# Designing a nanobody against a DUF370 protein

The target was a DUF370 domain-containing protein from Bacillota: MLLHIGGDTVVRTGDIIGIFDMDTSTVGKATRDFLTKAEQQKRVQYVNYDLPKSYVLTKETVYISPLNVSTLIKRWK

The starting binder was a 113-residue nanobody: DVQLVESGGGLVQPGGSLRLSCAASESIYLRGLVAWYRQGPGEQRELVAVIYSNGSTRYADSVKGRFTISRDNAKNMVYLLMSNLRPEDTAVYYCNRLGLEPWGQGTQVTVSS

The site combined target helix residues (including R32, L35, T36 and E39), strand residues (including Y46, Y55 and I64), and loops spanning M22 to G28 and Y49 to P52. Numbering runs sequentially along each chain, with no antibody scheme. All structures and binding outcomes here are predictions, with no experimental measurements behind them. The starting nanobody, which had no reliably modelled position on the target, was the first working design.

1. The variant with Y59I in CDR2 and L98T in CDR3 had lower predicted affinity than the working design. Neither sequence docked convincingly, so no contacts could explain the drop.

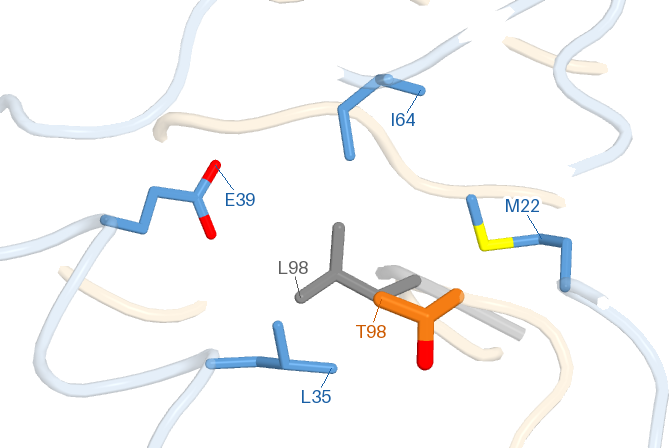
L98T near target M22, L35, E39 and I64, with the old side chain gray, the new one orange and target residues blue. The close-ups each come from a single predicted structure, whose polar contacts are dashed; the text goes by what most predictions agree on, which may be fewer bonds.

2. For L33I in CDR1, predicted affinity stayed about level. Exchanging one branched hydrocarbon for another left the binding mode unresolved, and the substitution was not kept.

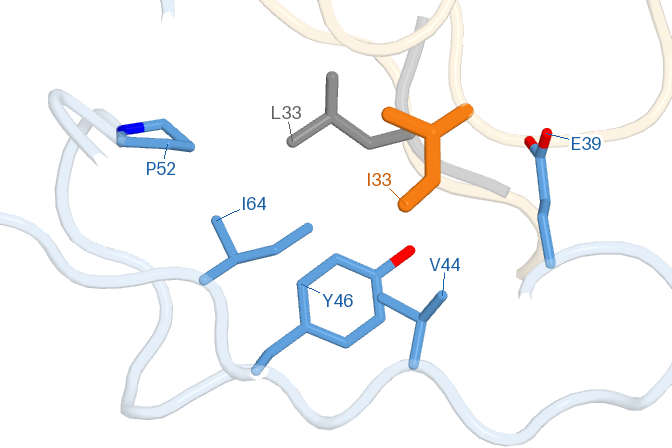
L33I near target E39, V44, Y46, P52 and I64.

3. Given L33H in CDR1 with L98I and E101N in CDR3, the nanobody was expected to bind much as before. Again no dependable interface emerged, and the starting sequence stayed.

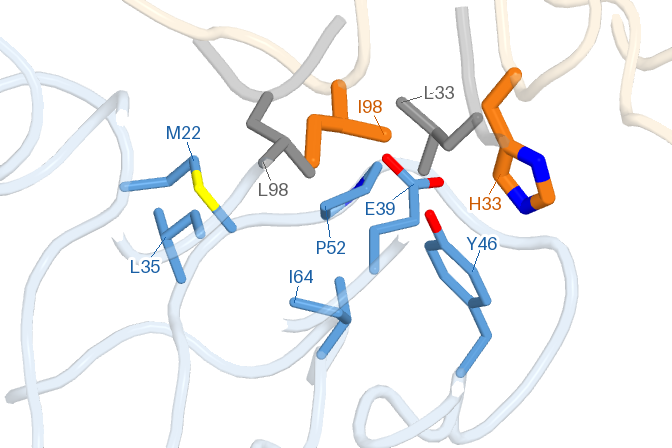
L33H and L98I near target M22, L35, E39, Y46, P52 and I64.

4. L98Y and G99A, both in CDR3, made a far better predicted binder. A defined complex appeared, with Y98 against target E39, Y55 and I64, and A99 against target M22. Tyrosine offers a broad ring and a polar tip, plausibly suiting this partly greasy, partly charged surface, though this variant could not separate the substitutions. Both entered the working design.

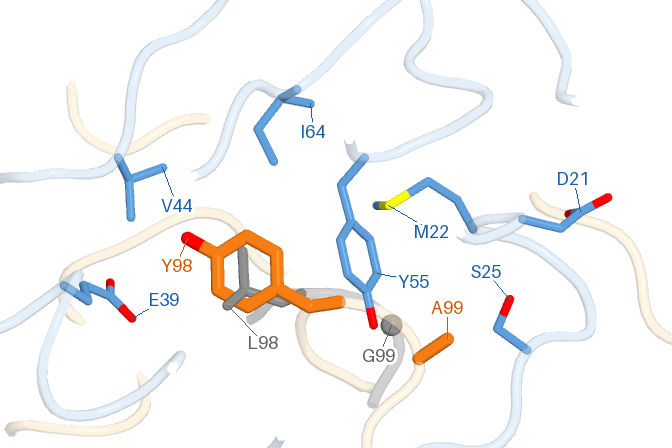
L98Y and G99A near target M22, E39, Y55 and I64.

5. The L100M variant, in CDR3, showed decreased computed affinity. Methionine touched target V27, R32 and L35, just as leucine had. Elsewhere, binder Y98 gained a backbone hydrogen bond to target Y55, while binder G32 lost one to target E39 and binder L47 left target P52. The local contacts did not explain the decline, and leucine stayed.

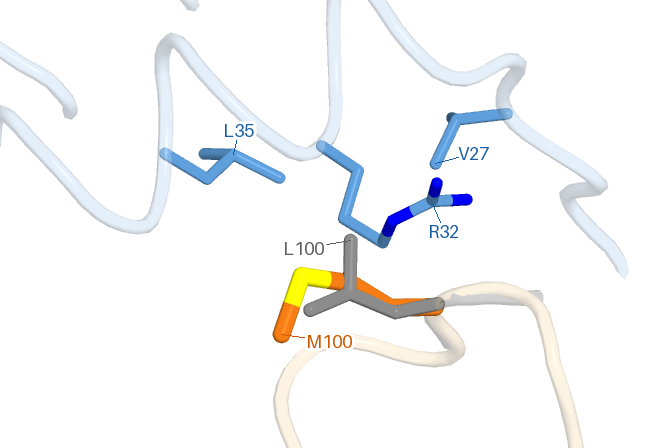
L100M beside target V27, R32 and L35.

6. With N54I in CDR2 and L100D, predicted affinity fell sharply, and the complex became uncertain. N54 had hydrogen-bonded to target Y49, which an isoleucine side chain cannot do, and aspartate brought charge to a position beside the target's nonpolar V27 and L35. Either could have hurt, and neither was kept.

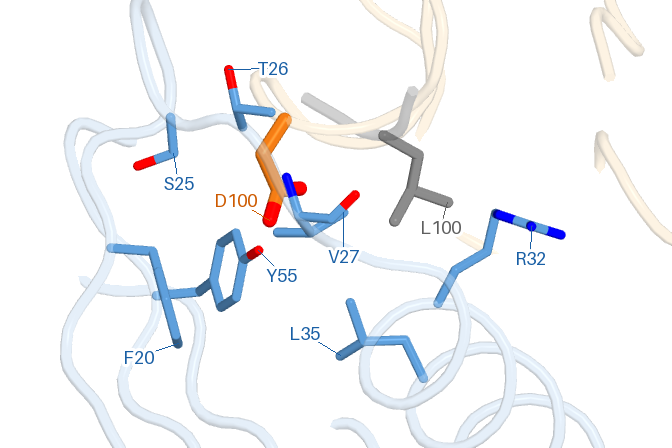
L100D, overlaid on the earlier design's pose, near target V27, R32 and L35.

7. Given Y52I, S53Q and R58I in CDR2, the nanobody was predicted to bind better. I52 still lay against target Y46 and Y49, but lost tyrosine's contact with P52 and its hydrogen bond to the D50 backbone. Q53 reached the backbone of target E39 with a hydrogen bond, where serine had only grazed Y46. I58 gave up arginine's hydrogen bond to the target Y49 backbone and rested on Y49, L51 and P52, a patch that seems suited to hydrocarbon. Binder R97 also gained a hydrogen bond to target T36. All three substitutions were carried forward, sharing the credit.

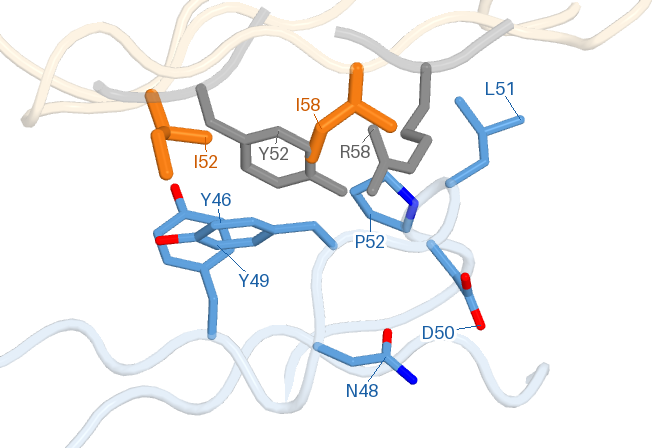
R58I and Y52I beside target Y46, Y49, L51 and P52.

8. I52L with E101G gave a much worse predicted binder. Leucine kept isoleucine's contacts with target Y46 and Y49, whereas glycine lost glutamate's packing on target T26 and only brushed R32. That loss, or a floppier CDR3, may have been responsible, but a poorer fit at 52 remained possible. The pair was dropped.

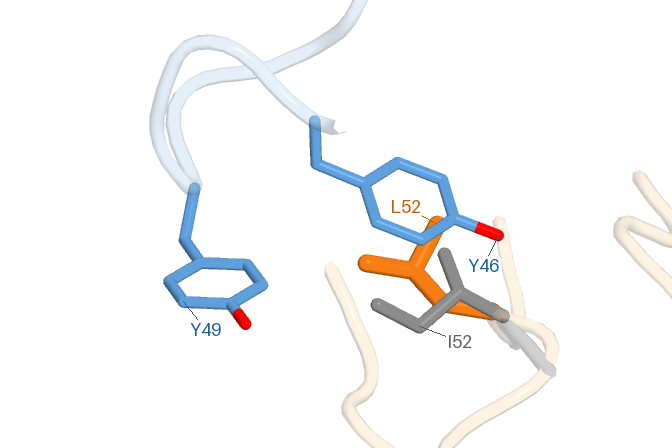
I52L beside target Y46 and Y49.

9. The Y98L variant had greatly decreased predicted affinity. Leucine retained the backbone hydrogen bond to target Y55, packed on Y55 and L35, and picked up M22. However, it lost tyrosine's packing on target E39 and I64 and the hydrogen bond to E39. This lone reversal suggested that the tyrosine mattered in variant 4, and Y98 stayed.

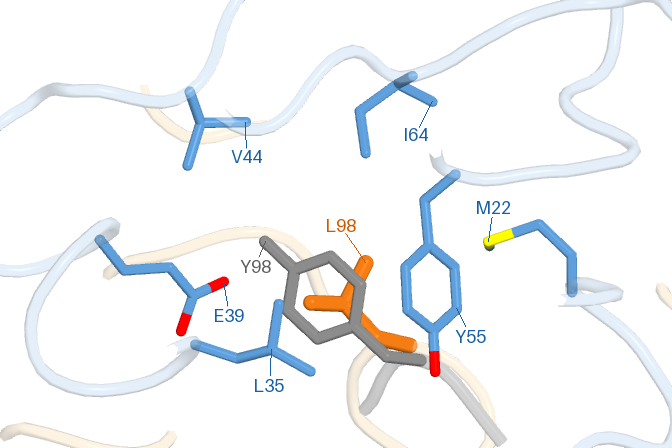
Y98L among target M22, L35, E39, Y55 and I64.

10. For I52L, S56G and Y98L together, computed affinity fell steeply, leaving no trustworthy docking. S56, in CDR2, had made no stable target contact. Since Y98L was damaging alone, this rejected variant said little about the other substitutions.

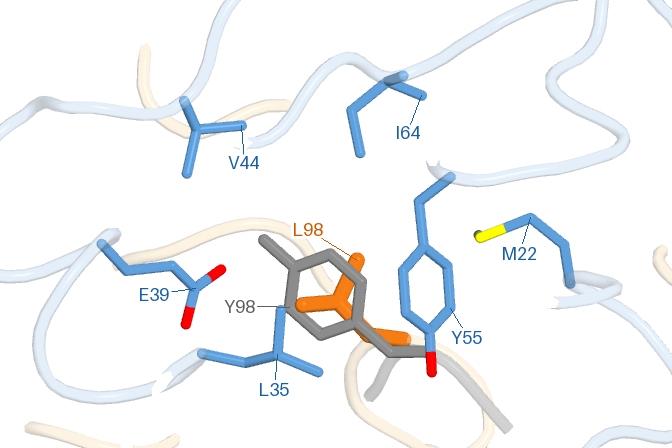
Y98L near target M22, L35, E39, Y55 and I64.

11. Given S56I alone, the nanobody was expected to bind better. Isoleucine settled against target Y49, where serine had found no steady partner, joining binder I52 and I58 around that ring. The added nonpolar packing apparently outweighed the loss of a salt bridge from binder D1 to target R32 and of binder L33's contact with target I64. I56 joined the working design.

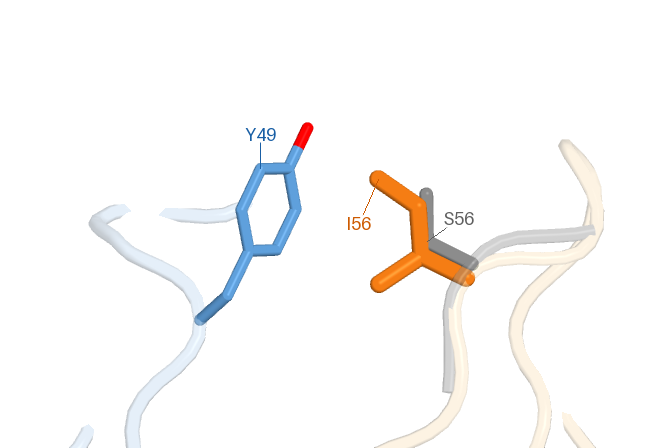
S56I beside target Y49.

12. Y98N with L100A made a far worse predicted binder. Asparagine preserved the hydrogen bonds to target E39 and Y55, but of tyrosine's packing only L35 remained. Alanine scarcely reached target V27 and R32, and no longer met L35. Hydrogen bonding at 98 seemed insufficient without the ring, although the alanine confounded that reading. Both were discarded.

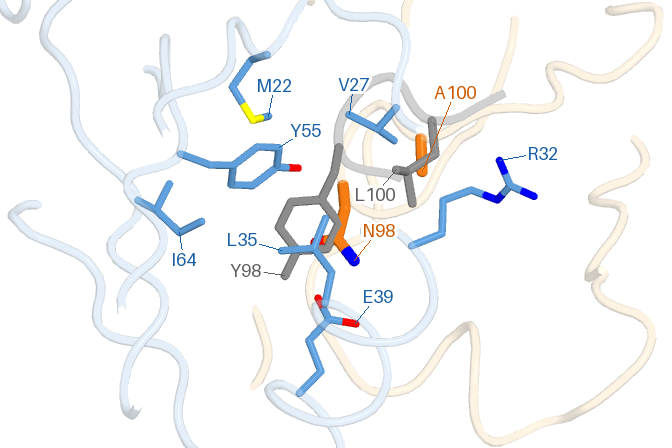
Y98N and L100A near target V27, R32, L35, E39 and Y55.

13. The variant carrying L33Y, I52Y and Y59F showed a large decrease in predicted affinity and could not be placed reliably. L33 and I52 had both packed on target Y46, while Y59 barely met target L51. Two larger rings near Y46 may have crowded each other, since Y52 had been accommodated earlier alongside L33. The working design stood.

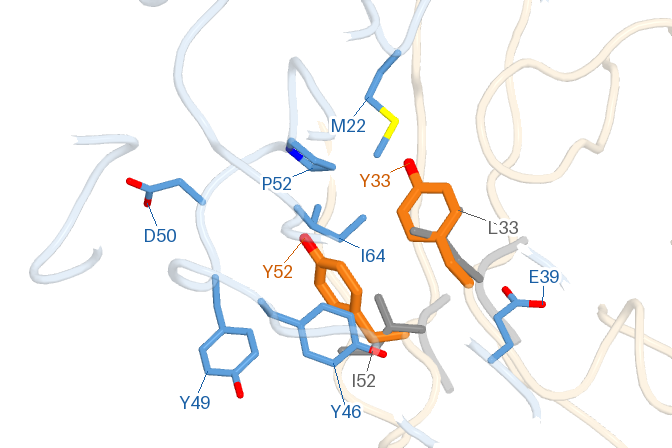
L33Y and I52Y near target E39, Y46, Y49 and P52.

14. For Y29G in CDR1 with E101D, modelled affinity dropped a long way. Y29 had only skimmed target T36, and glycine made no steady contact. Aspartate kept the charge but lost the packing on target T26, hinting that glutamate's length mattered. Binder R97 also lost its hydrogen bond to target T36, and binder D1 approached the like-charged target D33. Neither substitution was retained.

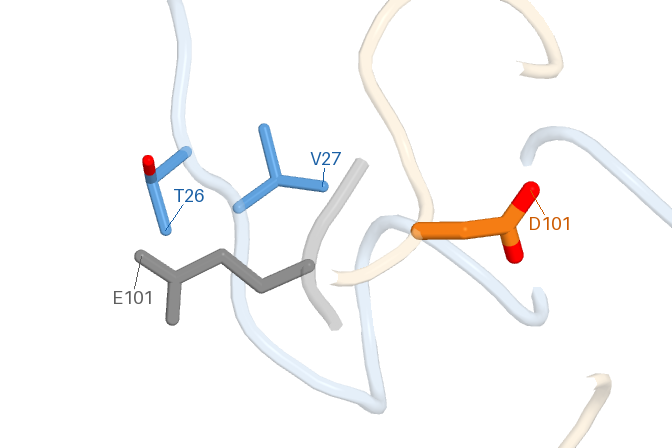
E101D near target T26 and V27.

15. Given G32L in CDR1 and I58L, the nanobody was predicted to bind much worse. L32 pressed against target E39, which glycine had hardly touched, while L58 kept target Y49 and P52 but lost L51. Hydrocarbon crowding an acidic group, or altered branching at 58, could have been costly. Both were set aside.

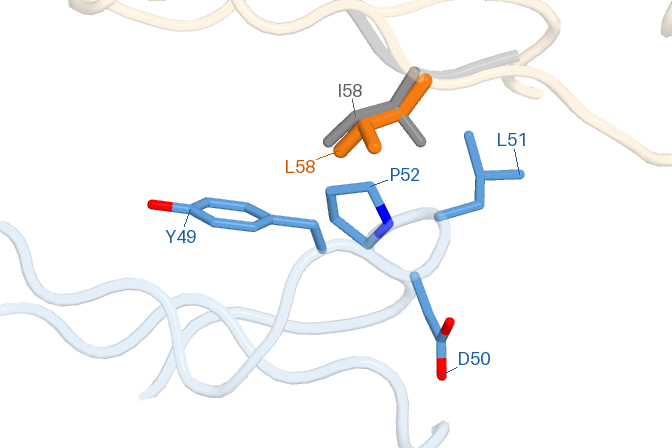
I58L beside target Y49, D50, L51 and P52.

16. Y98A gave a far worse predicted binder. Alanine touched only target Y55, losing tyrosine's hydrogen bonds and its packing on M22, L35, E39 and I64. A methyl group presumably left too much of this site empty, so Y98 remained.

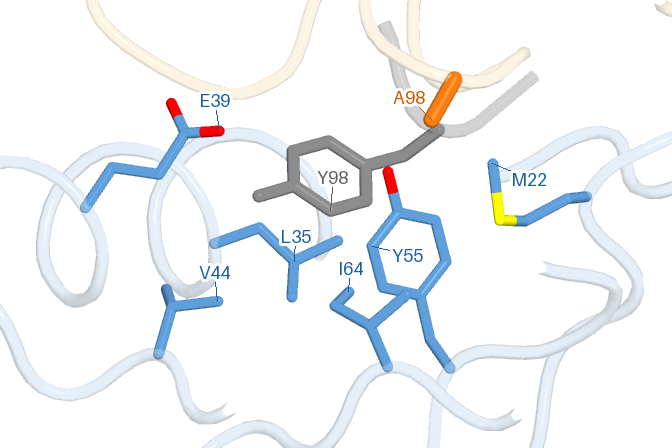
Y98A among target M22, L35, E39, Y55 and I64.

17. The R97H variant, in CDR3, had reduced computed affinity. Arginine had formed a salt bridge with target E39 and a hydrogen bond with T36. Histidine, shorter and mostly uncharged, made neither and merely grazed target R32. Reach and positive charge both seemed useful, and R97 was kept.

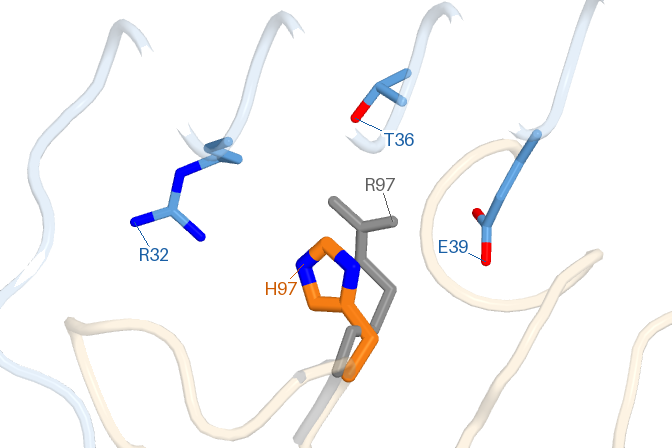
R97H near target R32, T36 and E39.

18. For I28T in CDR1 with L100S, predicted affinity rose. Threonine lost isoleucine's contact with target Q40, and serine kept target V27 and R32 but let go of L35. Those losses did not explain the gain, but neighboring changes might have. Binder D1 regained its salt bridge to target R32, Y29 packed on that arginine as binder V2 left it, and binder Y37 met target D23. Both substitutions were adopted, their separate effects unknown.

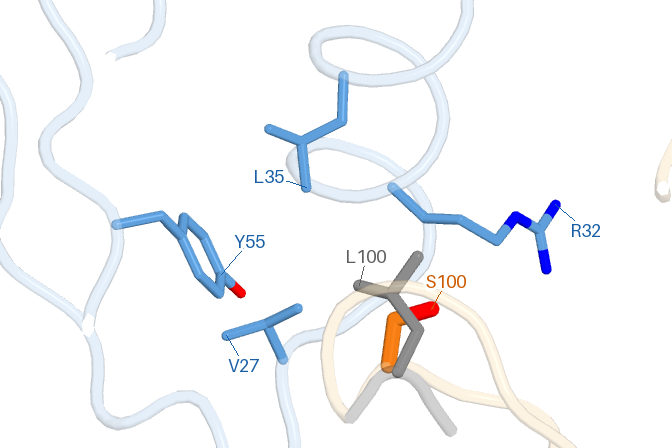
L100S near target V27, R32, L35 and Y55.

19. Given I52V, Y59E and Y98K, the nanobody was expected to bind far worse, and no credible complex formed. Valine shortened a side chain that had packed on target Y46 and Y49, glutamate added charge near target L51, and lysine replaced the ring lying on target M22, L35 and Y55. Earlier results made Y98K a likely contributor, and none was kept.

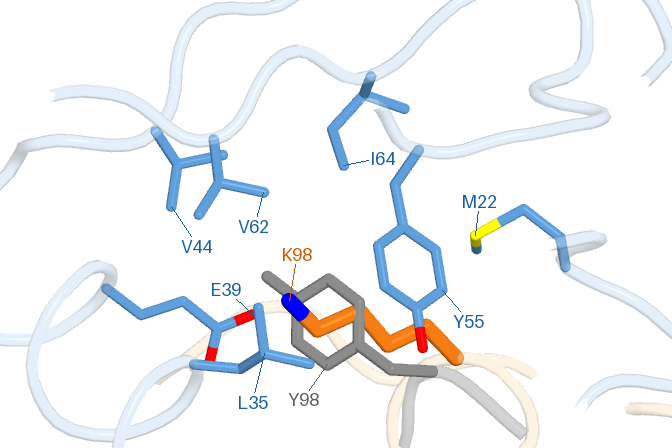
Y98K near target M22, L35, E39 and Y55.

The best design was variant 18, predicted to bind far better than the start and with a confidently modelled interface. It carried I28T, Y52I, S53Q, S56I, R58I, L98Y, G99A and L100S.

Its sequence was: DVQLVESGGGLVQPGGSLRLSCAASESTYLRGLVAWYRQGPGEQRELVAVIIQNGITIYADSVKGRFTISRDNAKNMVYLLMSNLRPEDTAVYYCNRYASEPWGQGTQVTVSS

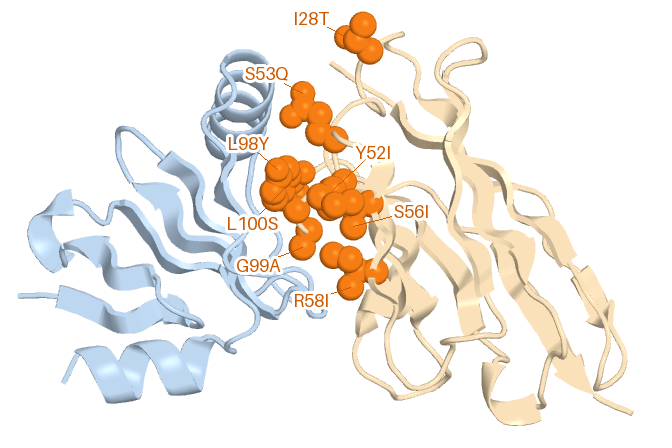
The final complex, with the target pale blue, the binder pale orange and side chains that differ from the start as orange spheres.

The predictions favor a CDR3 anchored by tyrosine at 98, covering target M22, L35 and Y55 while hydrogen-bonding to E39. Beside it, they favor arginine at 97, reaching target E39 and T36. Alanine at 99 and glutamate at 101 paired their backbones with target V27, and the glutamate also packed on T26. Position 100 accepted leucine or, alongside T28, serine.

In CDR2, the models favor isoleucines at 52, 56 and 58 around target Y49 and its neighbors Y46, L51 and P52, with the clearest evidence at 56. Glutamine at 53 supplied a hydrogen bond to the target E39 backbone. The binder's framework contributed too, with D1 pairing with target R32, and Y37, R45 and L47 engaging the target loop that begins at M22.

The predictions argue most directly against smaller, nonaromatic residues at 98, histidine at 97 and methionine at 100. Shortening E101, enlarging G32 or L33 substantially, and putting aspartate at 100 also look risky, though each was tested only alongside other substitutions.